Side-chain swaps in a nanobody directed at a HicA family toxin

The target was a type II toxin-antitoxin system HicA family toxin from a Chloroflexota bacterium: MPRRPRVTGRKVAKVLEKAGFILSRTRGSHHIYRHPESGRRVTVPVHRGRIIPPGTLANILRQAGLNWEDFEGLL

The starting binder, a nanobody numbered sequentially along its chain, was: EVQLVESGGGLVQAGGSLRLSCVASGILSDSDHLAWYRQPPGNERDWVATIFGTYKLYADSVKGRFTVSRDNAKNTLYLQMNSLEPEDTATYYCWDRNRKIWGQGTLVTVSS

Co-folded model of the target and the binder:
Amino acid sequence: MPRRPRVTGRKVAKVLEKAGFILSRTRGSHHIYRHPESGRRVTVPVHRGRIIPPGTLANILRQAGLNWEDFEGLL
Amino acid sequence: EVQLVESGGGLVQAGGSLRLSCVASGILSDSDHLAWYRQPPGNERDWVATIFGTYKLYADSVKGRFTVSRDNAKNTLYLQMNSLEPEDTATYYCWDRNRKIWGQGTLVTVSS
């Protein structure tokens, strides 16, 4: 299995924007992104300086329809 | 100004394949969010697939059967459609989100 990248919520948010997601709503530290064409919604916890836990990152990618290769290519 | 022109539509039997093309009149870049939509007769336009750089996303109804791709040398977006079903009958449109432009569409008819 490839190594999981260690990234912050802000970095994940940037990847989602590159993949065409648009910030729809913010509820506290939770930034909710929506993909206009597909209708997918992804919630990203954004905490200053914190690395997203690996399980949380995997779930975010699944919600976004990204595999790990897609994610790494958009970093 | 960029214009999009689709081609490759036609009549095909169920189980068959078609490849649609969308040729841009200007230069497309990897920063463009390009998509295919389809409009079945008498229905609303539905999203089919999106491509941005190497990232590809598909509607559940076409996943595993359709493949979106791009040929940078030809300024062309493709939709390879395999294992076609009558429910895939629609006018297919190319969409550039960044420029907010649609192509004119190409009709695909899948007969049983």

All structures and binding outcomes below were computed, not measured.

The first mutant combined Leu28→Ile and Asp32→Tyr in CDR1 with Tyr55→Val in CDR2, and was predicted to bind far more tightly, becoming the best design so far. Neither CDR1 position touched the target steadily before or after. Tyr55 had rested against target Ala19, Leu66 and Asp70 and hydrogen-bonded to the backbone of Ala64, whereas valine met only Ala19 and Leu74. Elsewhere, binder Tyr37 gained a hydrogen bond to the backbone of target Glu37, and binder Lys63 no longer sat near the like charge of target Arg40. These shifts may have helped, but no single swap could be credited.

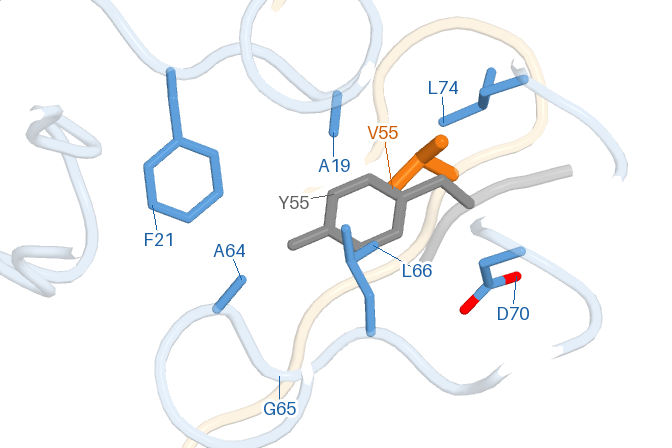
Tyr55→Val, with the old side chain in gray, the new one in orange and target residues, including Ala19, Leu66 and Leu74, in blue. These views use one predicted model apiece and draw its polar contacts as dashes; the discussion ignores those that don't recur across predictions.

Gly53→Arg with Val55→Tyr had essentially no effect on predicted binding and was not kept. Arginine reached target Leu74, where glycine had made no steady contact, and tyrosine recovered its hydrogen bond to the Ala64 backbone. The pose shifted, giving binder His33 and Thr54 new hydrogen bonds while binder Tyr37 lost its own. Gains and losses may have cancelled.

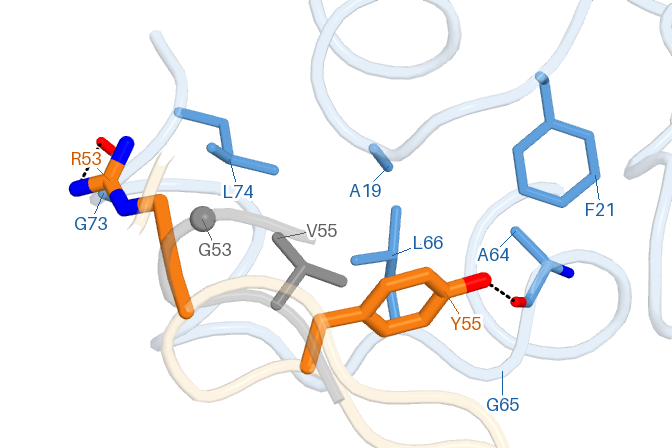
Val55→Tyr and Gly53→Arg beside target Ala19, Ala64, Leu66 and Leu74.

The binder carrying Thr50→Phe and Phe52→Leu, both in CDR2, was predicted to outperform the best design so far and replaced it. Threonine had touched only target His35, but phenylalanine spanned Gly20, His35 and Glu37. At position 52, contact with target Lys18, Ala19 and Gly20 narrowed to Ala19 alone. The broad ring at 50 plausibly covered enough surface to outweigh the losses, among them a salt bridge from binder Asp60 to target Arg40.

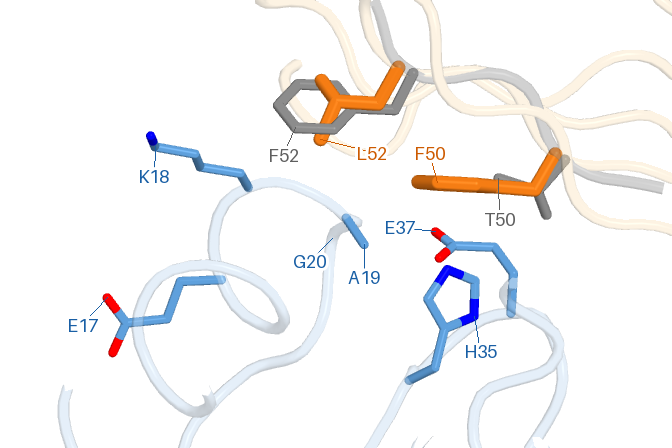
Phe52→Leu and Thr50→Phe against target Lys18, Ala19, Gly20, His35 and Glu37.

Leu57→Gln, applied to this new design, yielded a much looser predicted binder and was discarded. The CDR2 leucine had lain against target His35, and with glutamine no reliable pose emerged. A polar amide was probably a poor substitute for a nonpolar surface against the histidine ring.

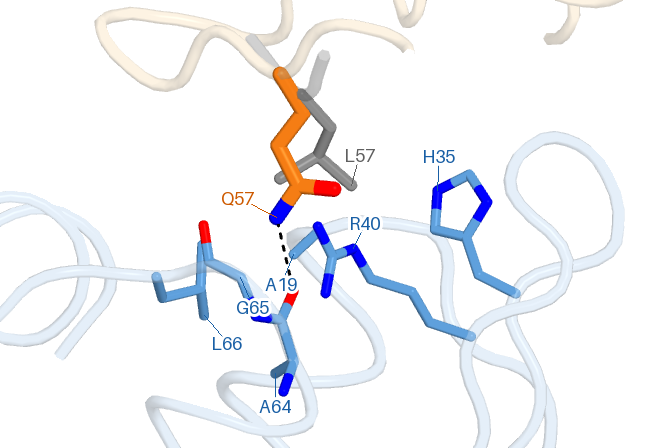
Leu57→Gln near target His35, Arg40 and Gly65.

Phe50→Asn, Tyr58→Trp and Arg97→Phe together were strongly unfavorable in the prediction and were dropped. The mutant could not be placed with confidence. Besides losing the ring at 50, it altered Tyr58, whose backbone had hydrogen-bonded to target Arg40, and removed the CDR3 arginine, which had formed a salt bridge with target Glu37, hydrogen-bonded to the Gly20 backbone and leaned on Pro36. Their separate effects were unresolved.

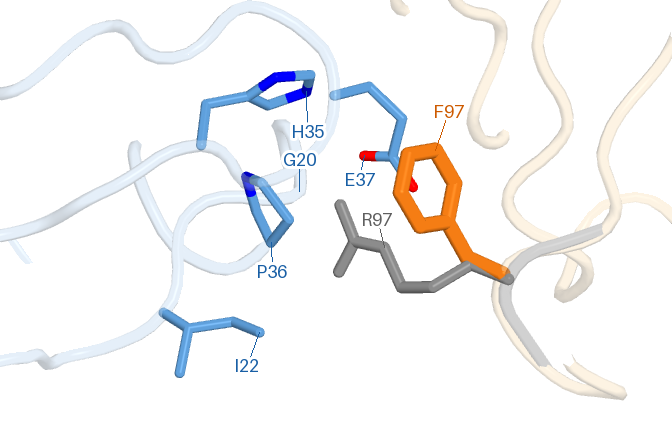
Arg97→Phe laid onto the earlier design's pose, near target Gly20, Pro36 and Glu37.

A mutant carrying Leu57→Asp was predicted to fall far short of the best design so far, and its pose was uncertain. Aspartate is short, charged and costly to strip of water, so it presumably could not replace leucine against target His35, even with the positive Arg40 nearby.

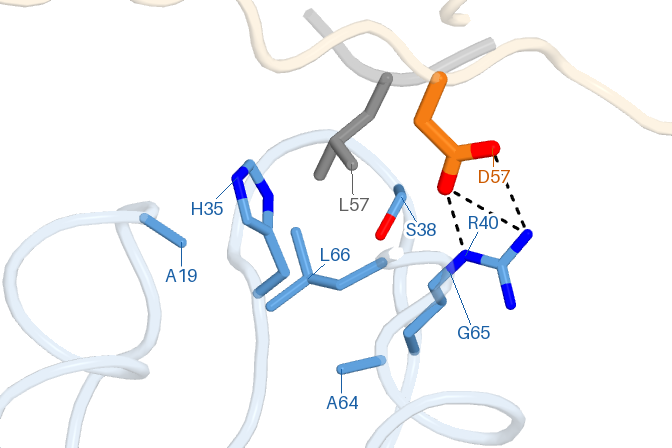
Leu57→Asp among target His35, Ser38 and Arg40.

Arg97→Phe on its own gave a far weaker predicted binder with no dependable pose, so arginine stayed. Phenylalanine has bulk but can neither pair with the charge of target Glu37 nor donate a side-chain hydrogen bond to the Gly20 backbone. This isolated swap suggested that the arginine's polar contacts anchored the interface.

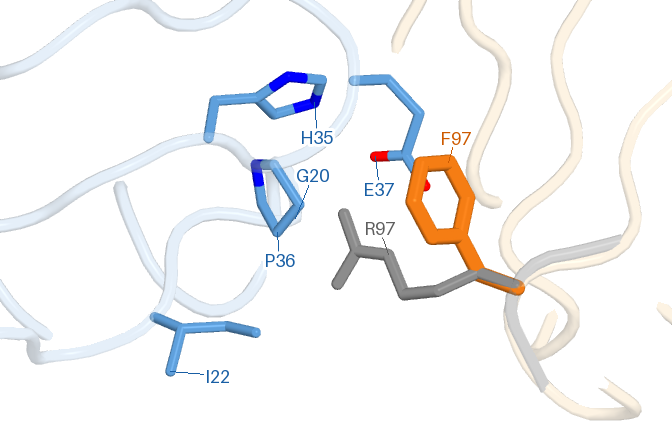
Arg97→Phe superimposed on the earlier design's pose, with target Gly20, His35, Pro36 and Glu37.

His33→Asn, Leu52→Ser and Tyr58→Phe left predicted binding about the same and were not adopted. In CDR1, asparagine only grazed target Gly20, as histidine had. Serine gave up leucine's contact with target Ala19 and merely brushed Lys18, and position 58 lost its backbone hydrogen bond to target Arg40. Binder Val55 gained contact with target Leu66, perhaps compensating, but the three original side chains appeared dispensable in this setting.

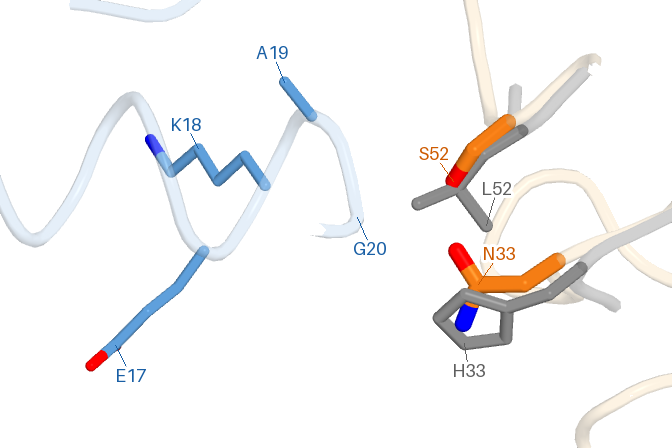
Leu52→Ser and His33→Asn beside target Lys18, Ala19 and Gly20.

With Leu52→His and Arg97→Leu, the binder was predicted to perform far worse than the best design so far, and no credible complex formed. Leucine at 97 could not supply the salt bridge to target Glu37 or the side-chain hydrogen bond to Gly20. That loss may have been sufficient, leaving the effect of histidine beside target Ala19 unknown.

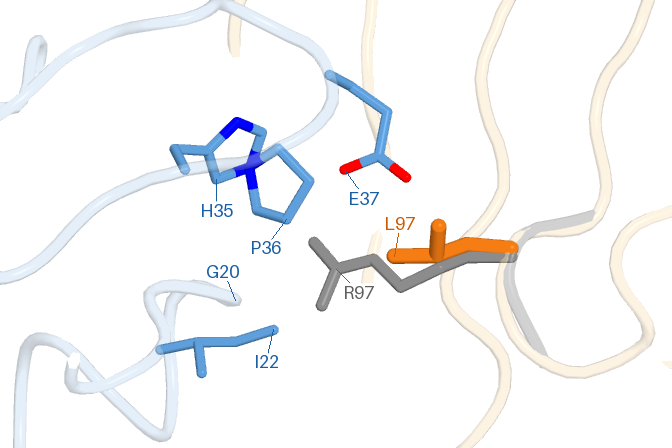
Arg97→Leu overlaid on the earlier design's pose, near target Gly20, Pro36 and Glu37.

Ala35→Thr and Leu52→Asp yielded a much looser predicted binder, without a trustworthy pose, and were set aside. The small CDR1 alanine had sat against target Glu37, where a branched threonine might crowd the interface. Aspartate put a negative charge where leucine had met the nonpolar target Ala19. Either could have been responsible.

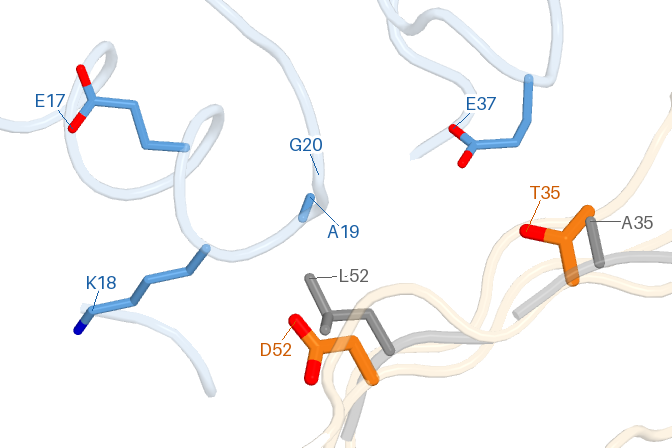
Leu52→Asp and Ala35→Thr near target Lys18, Ala19 and Glu37.

Phe50→Leu was computed to be highly unfavorable, leaving the binder without a settled position, and phenylalanine was retained. Leucine preserved hydrophobicity, so the result suggested that the size and flat shape of the ring mattered for covering target Gly20, His35 and Glu37.

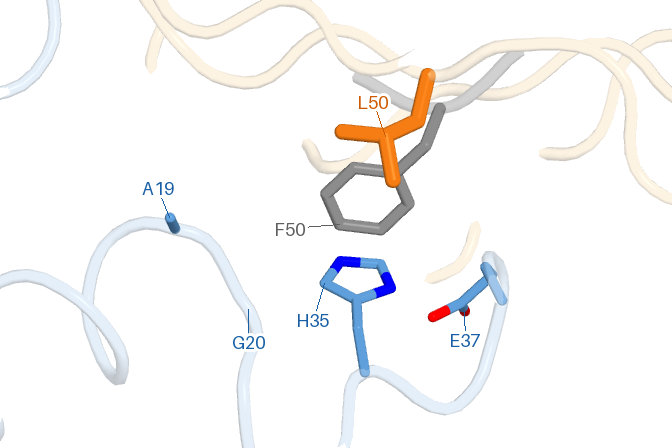
Phe50→Leu facing target Gly20, His35 and Glu37.

The mutant bearing Phe50→Met, Leu57→Met and Arg97→Phe was predicted to underperform the best design so far by a wide margin. It had no reliable pose. Flexible methionines replaced two side chains that had rested on target His35, but Arg97→Phe had been severely damaging alone, so little could be inferred about them.

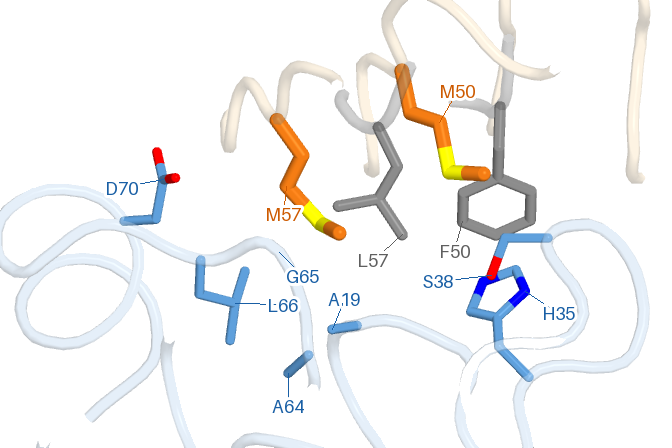
Leu57→Met and Phe50→Met around target Ala19, His35 and Ser38.

Leu57→Ser produced a far weaker predicted binder that could not be placed confidently, and it was discarded. Serine was probably too small and polar to cover target His35. Together with glutamine and aspartate, it pointed to a need for nonpolar bulk at this position.

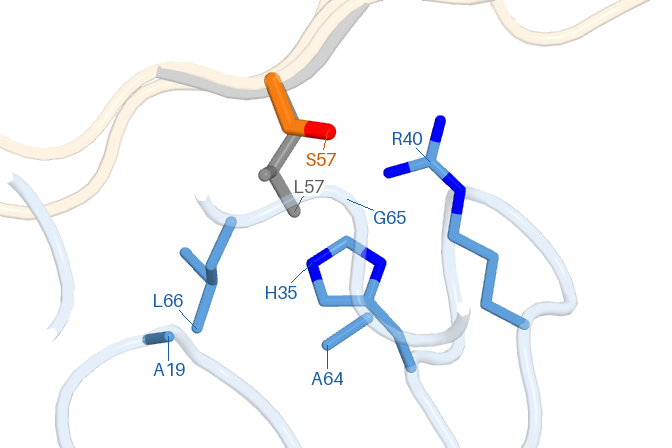
Leu57→Ser laid onto the earlier design's pose, near target His35, Arg40 and Gly65.

Leu52→Phe with Arg97→Lys was strongly unfavorable for predicted binding, gave no dependable pose and was not kept. Lysine retained the positive charge but lacked arginine's broad guanidinium group, which may be needed to engage target Glu37 and Gly20 at once. Phenylalanine at 52 had been accommodated beside binder Thr50, though it might have crowded Phe50, so the cause remained ambiguous.

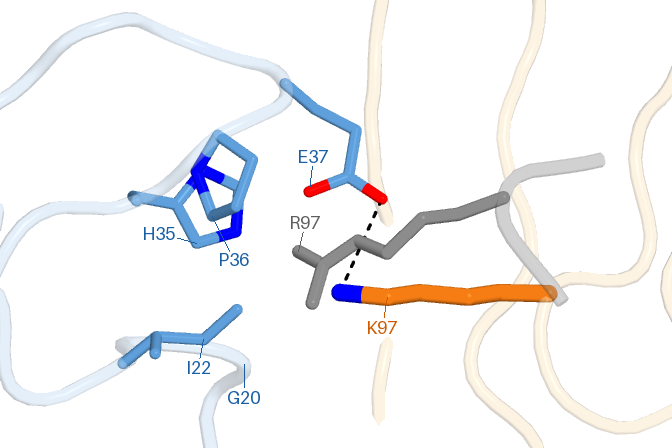
Arg97→Lys beside target Gly20, Pro36 and Glu37.

A binder carrying Phe50→Trp, Leu52→Lys and Arg97→Met was predicted to bind far less well than the best design so far, and its placement was uncertain. Methionine could not reproduce the arginine's polar bonds to target Glu37 and Gly20. The larger ring near target His35 and the new charge near Ala19 could not be judged separately.

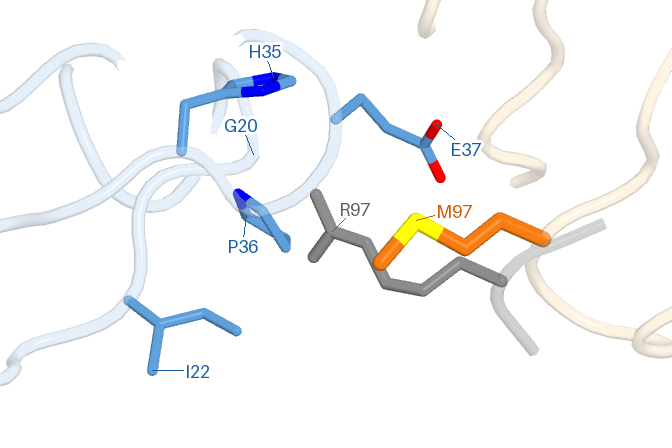
Arg97→Met among target Gly20, Ile22, Pro36 and Glu37.

Phe50→Thr, which restored the starting residue, yielded a much looser predicted binder and was dropped. A pose was retained, but threonine touched only target His35, giving up Gly20 and Glu37, and binder Ala35 also lost contact with Glu37. This single swap supported the ring at 50 as the source of the earlier gain from the paired swaps at 50 and 52.

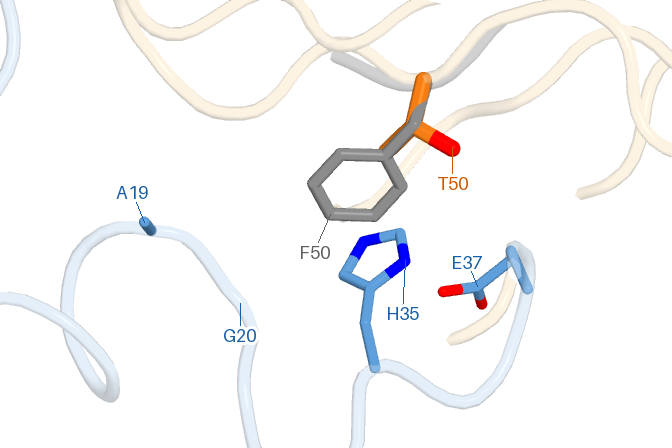
Phe50→Thr facing target Gly20, His35 and Glu37.

Val55→Tyr alone was favorable in the prediction, and this mutant became the best design so far. Valine had touched target Ala19 and Leu74, whereas tyrosine lay across Ala19, Gly65, Leu66 and Asp70 and hydrogen-bonded to the Ala64 backbone. Binder His33 gained hydrogen bonds to the backbones of target Lys18 and Gly20, although binder Ala35, Phe50 and Tyr58 each lost a contact. The long, hydroxyl-tipped ring seemed to suit this patch. The first mutant may therefore have improved despite its valine, and the earlier neutral result with tyrosine may have reflected Arg53 or the different residues at 50 and 52.

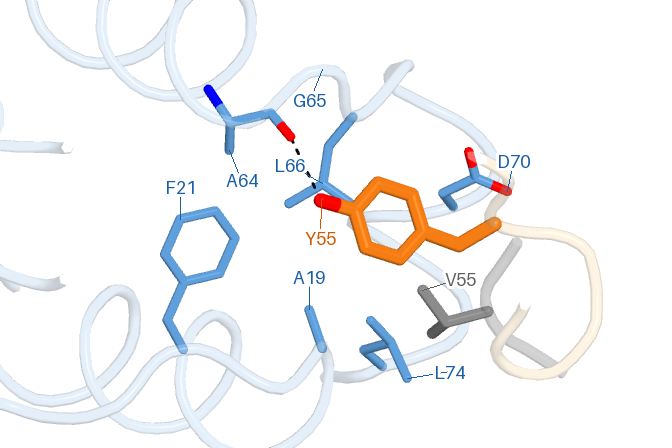
Val55→Tyr against target Ala19, Ala64, Gly65, Leu66 and Asp70.

The mutant with Leu57→Lys and Arg97→Lys was predicted to fall far below this new design, gave no reliable pose and was discarded. Leu57 had by then been in contact with target His35, Arg40 and Gly65, so lysine there risked repulsion from Arg40. Lysine at 97 may again have been unable to bridge target Gly20 and Glu37, although neither swap was tested alone.

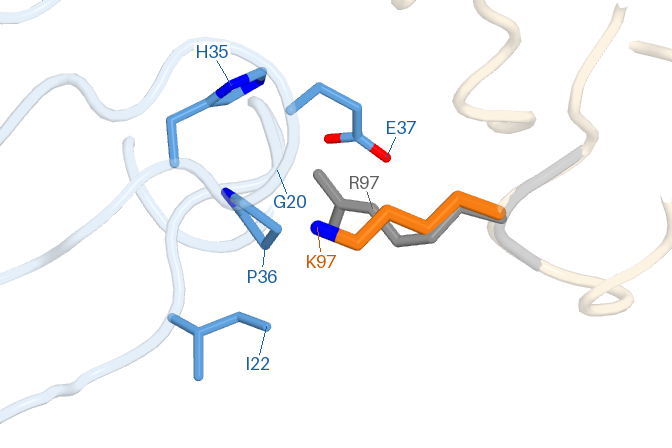
Arg97→Lys superimposed on the earlier design's pose, near target Gly20, Pro36 and Glu37.

The best design overall carried Leu28→Ile, Asp32→Tyr, Thr50→Phe and Phe52→Leu, with the original Tyr55 restored. It had a confidently modelled interface and was predicted to bind far better than the starting nanobody.

Its sequence was: EVQLVESGGGLVQAGGSLRLSCVASGIISDSYHLAWYRQPPGNERDWVAFILGTYKLYADSVKGRFTVSRDNAKNTLYLQMNSLEPEDTATYYCWDRNRKIWGQGTLVTVSS

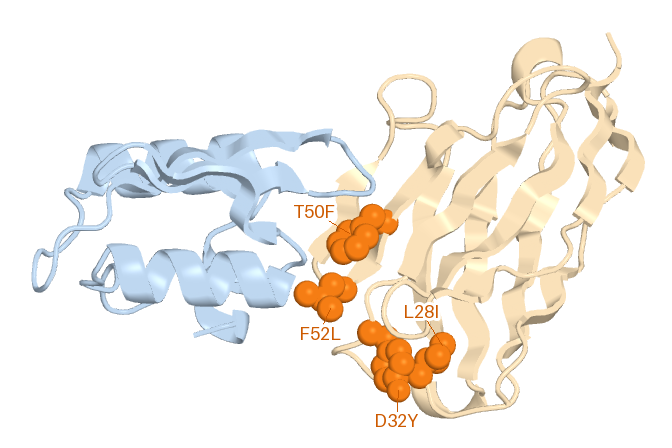
The whole final complex, with the target in pale blue, the binder in pale orange and side chains that differ from the start as orange spheres.

For this target, the predictions favored a binder built around four side chains. These were an arginine at 97 linking target Glu37 to the Gly20 backbone, a phenylalanine ring at 50 over His35 and Glu37, a nonpolar leucine at 57 against His35, Arg40 and Gly65, and a tyrosine at 55 covering Ala19 and Leu66 while bonding to the Ala64 backbone. Binder His33, Tyr37, Trp47, Thr54 and Trp95 added supporting contacts, and position 52 accommodated leucine or, alongside other swaps, serine. The predictions argued against polar or charged residues at 57, against smaller side chains at 50 when paired with Leu52, and against replacing Arg97, since every mutant lacking it, even those that kept its charge, lost a reliable pose.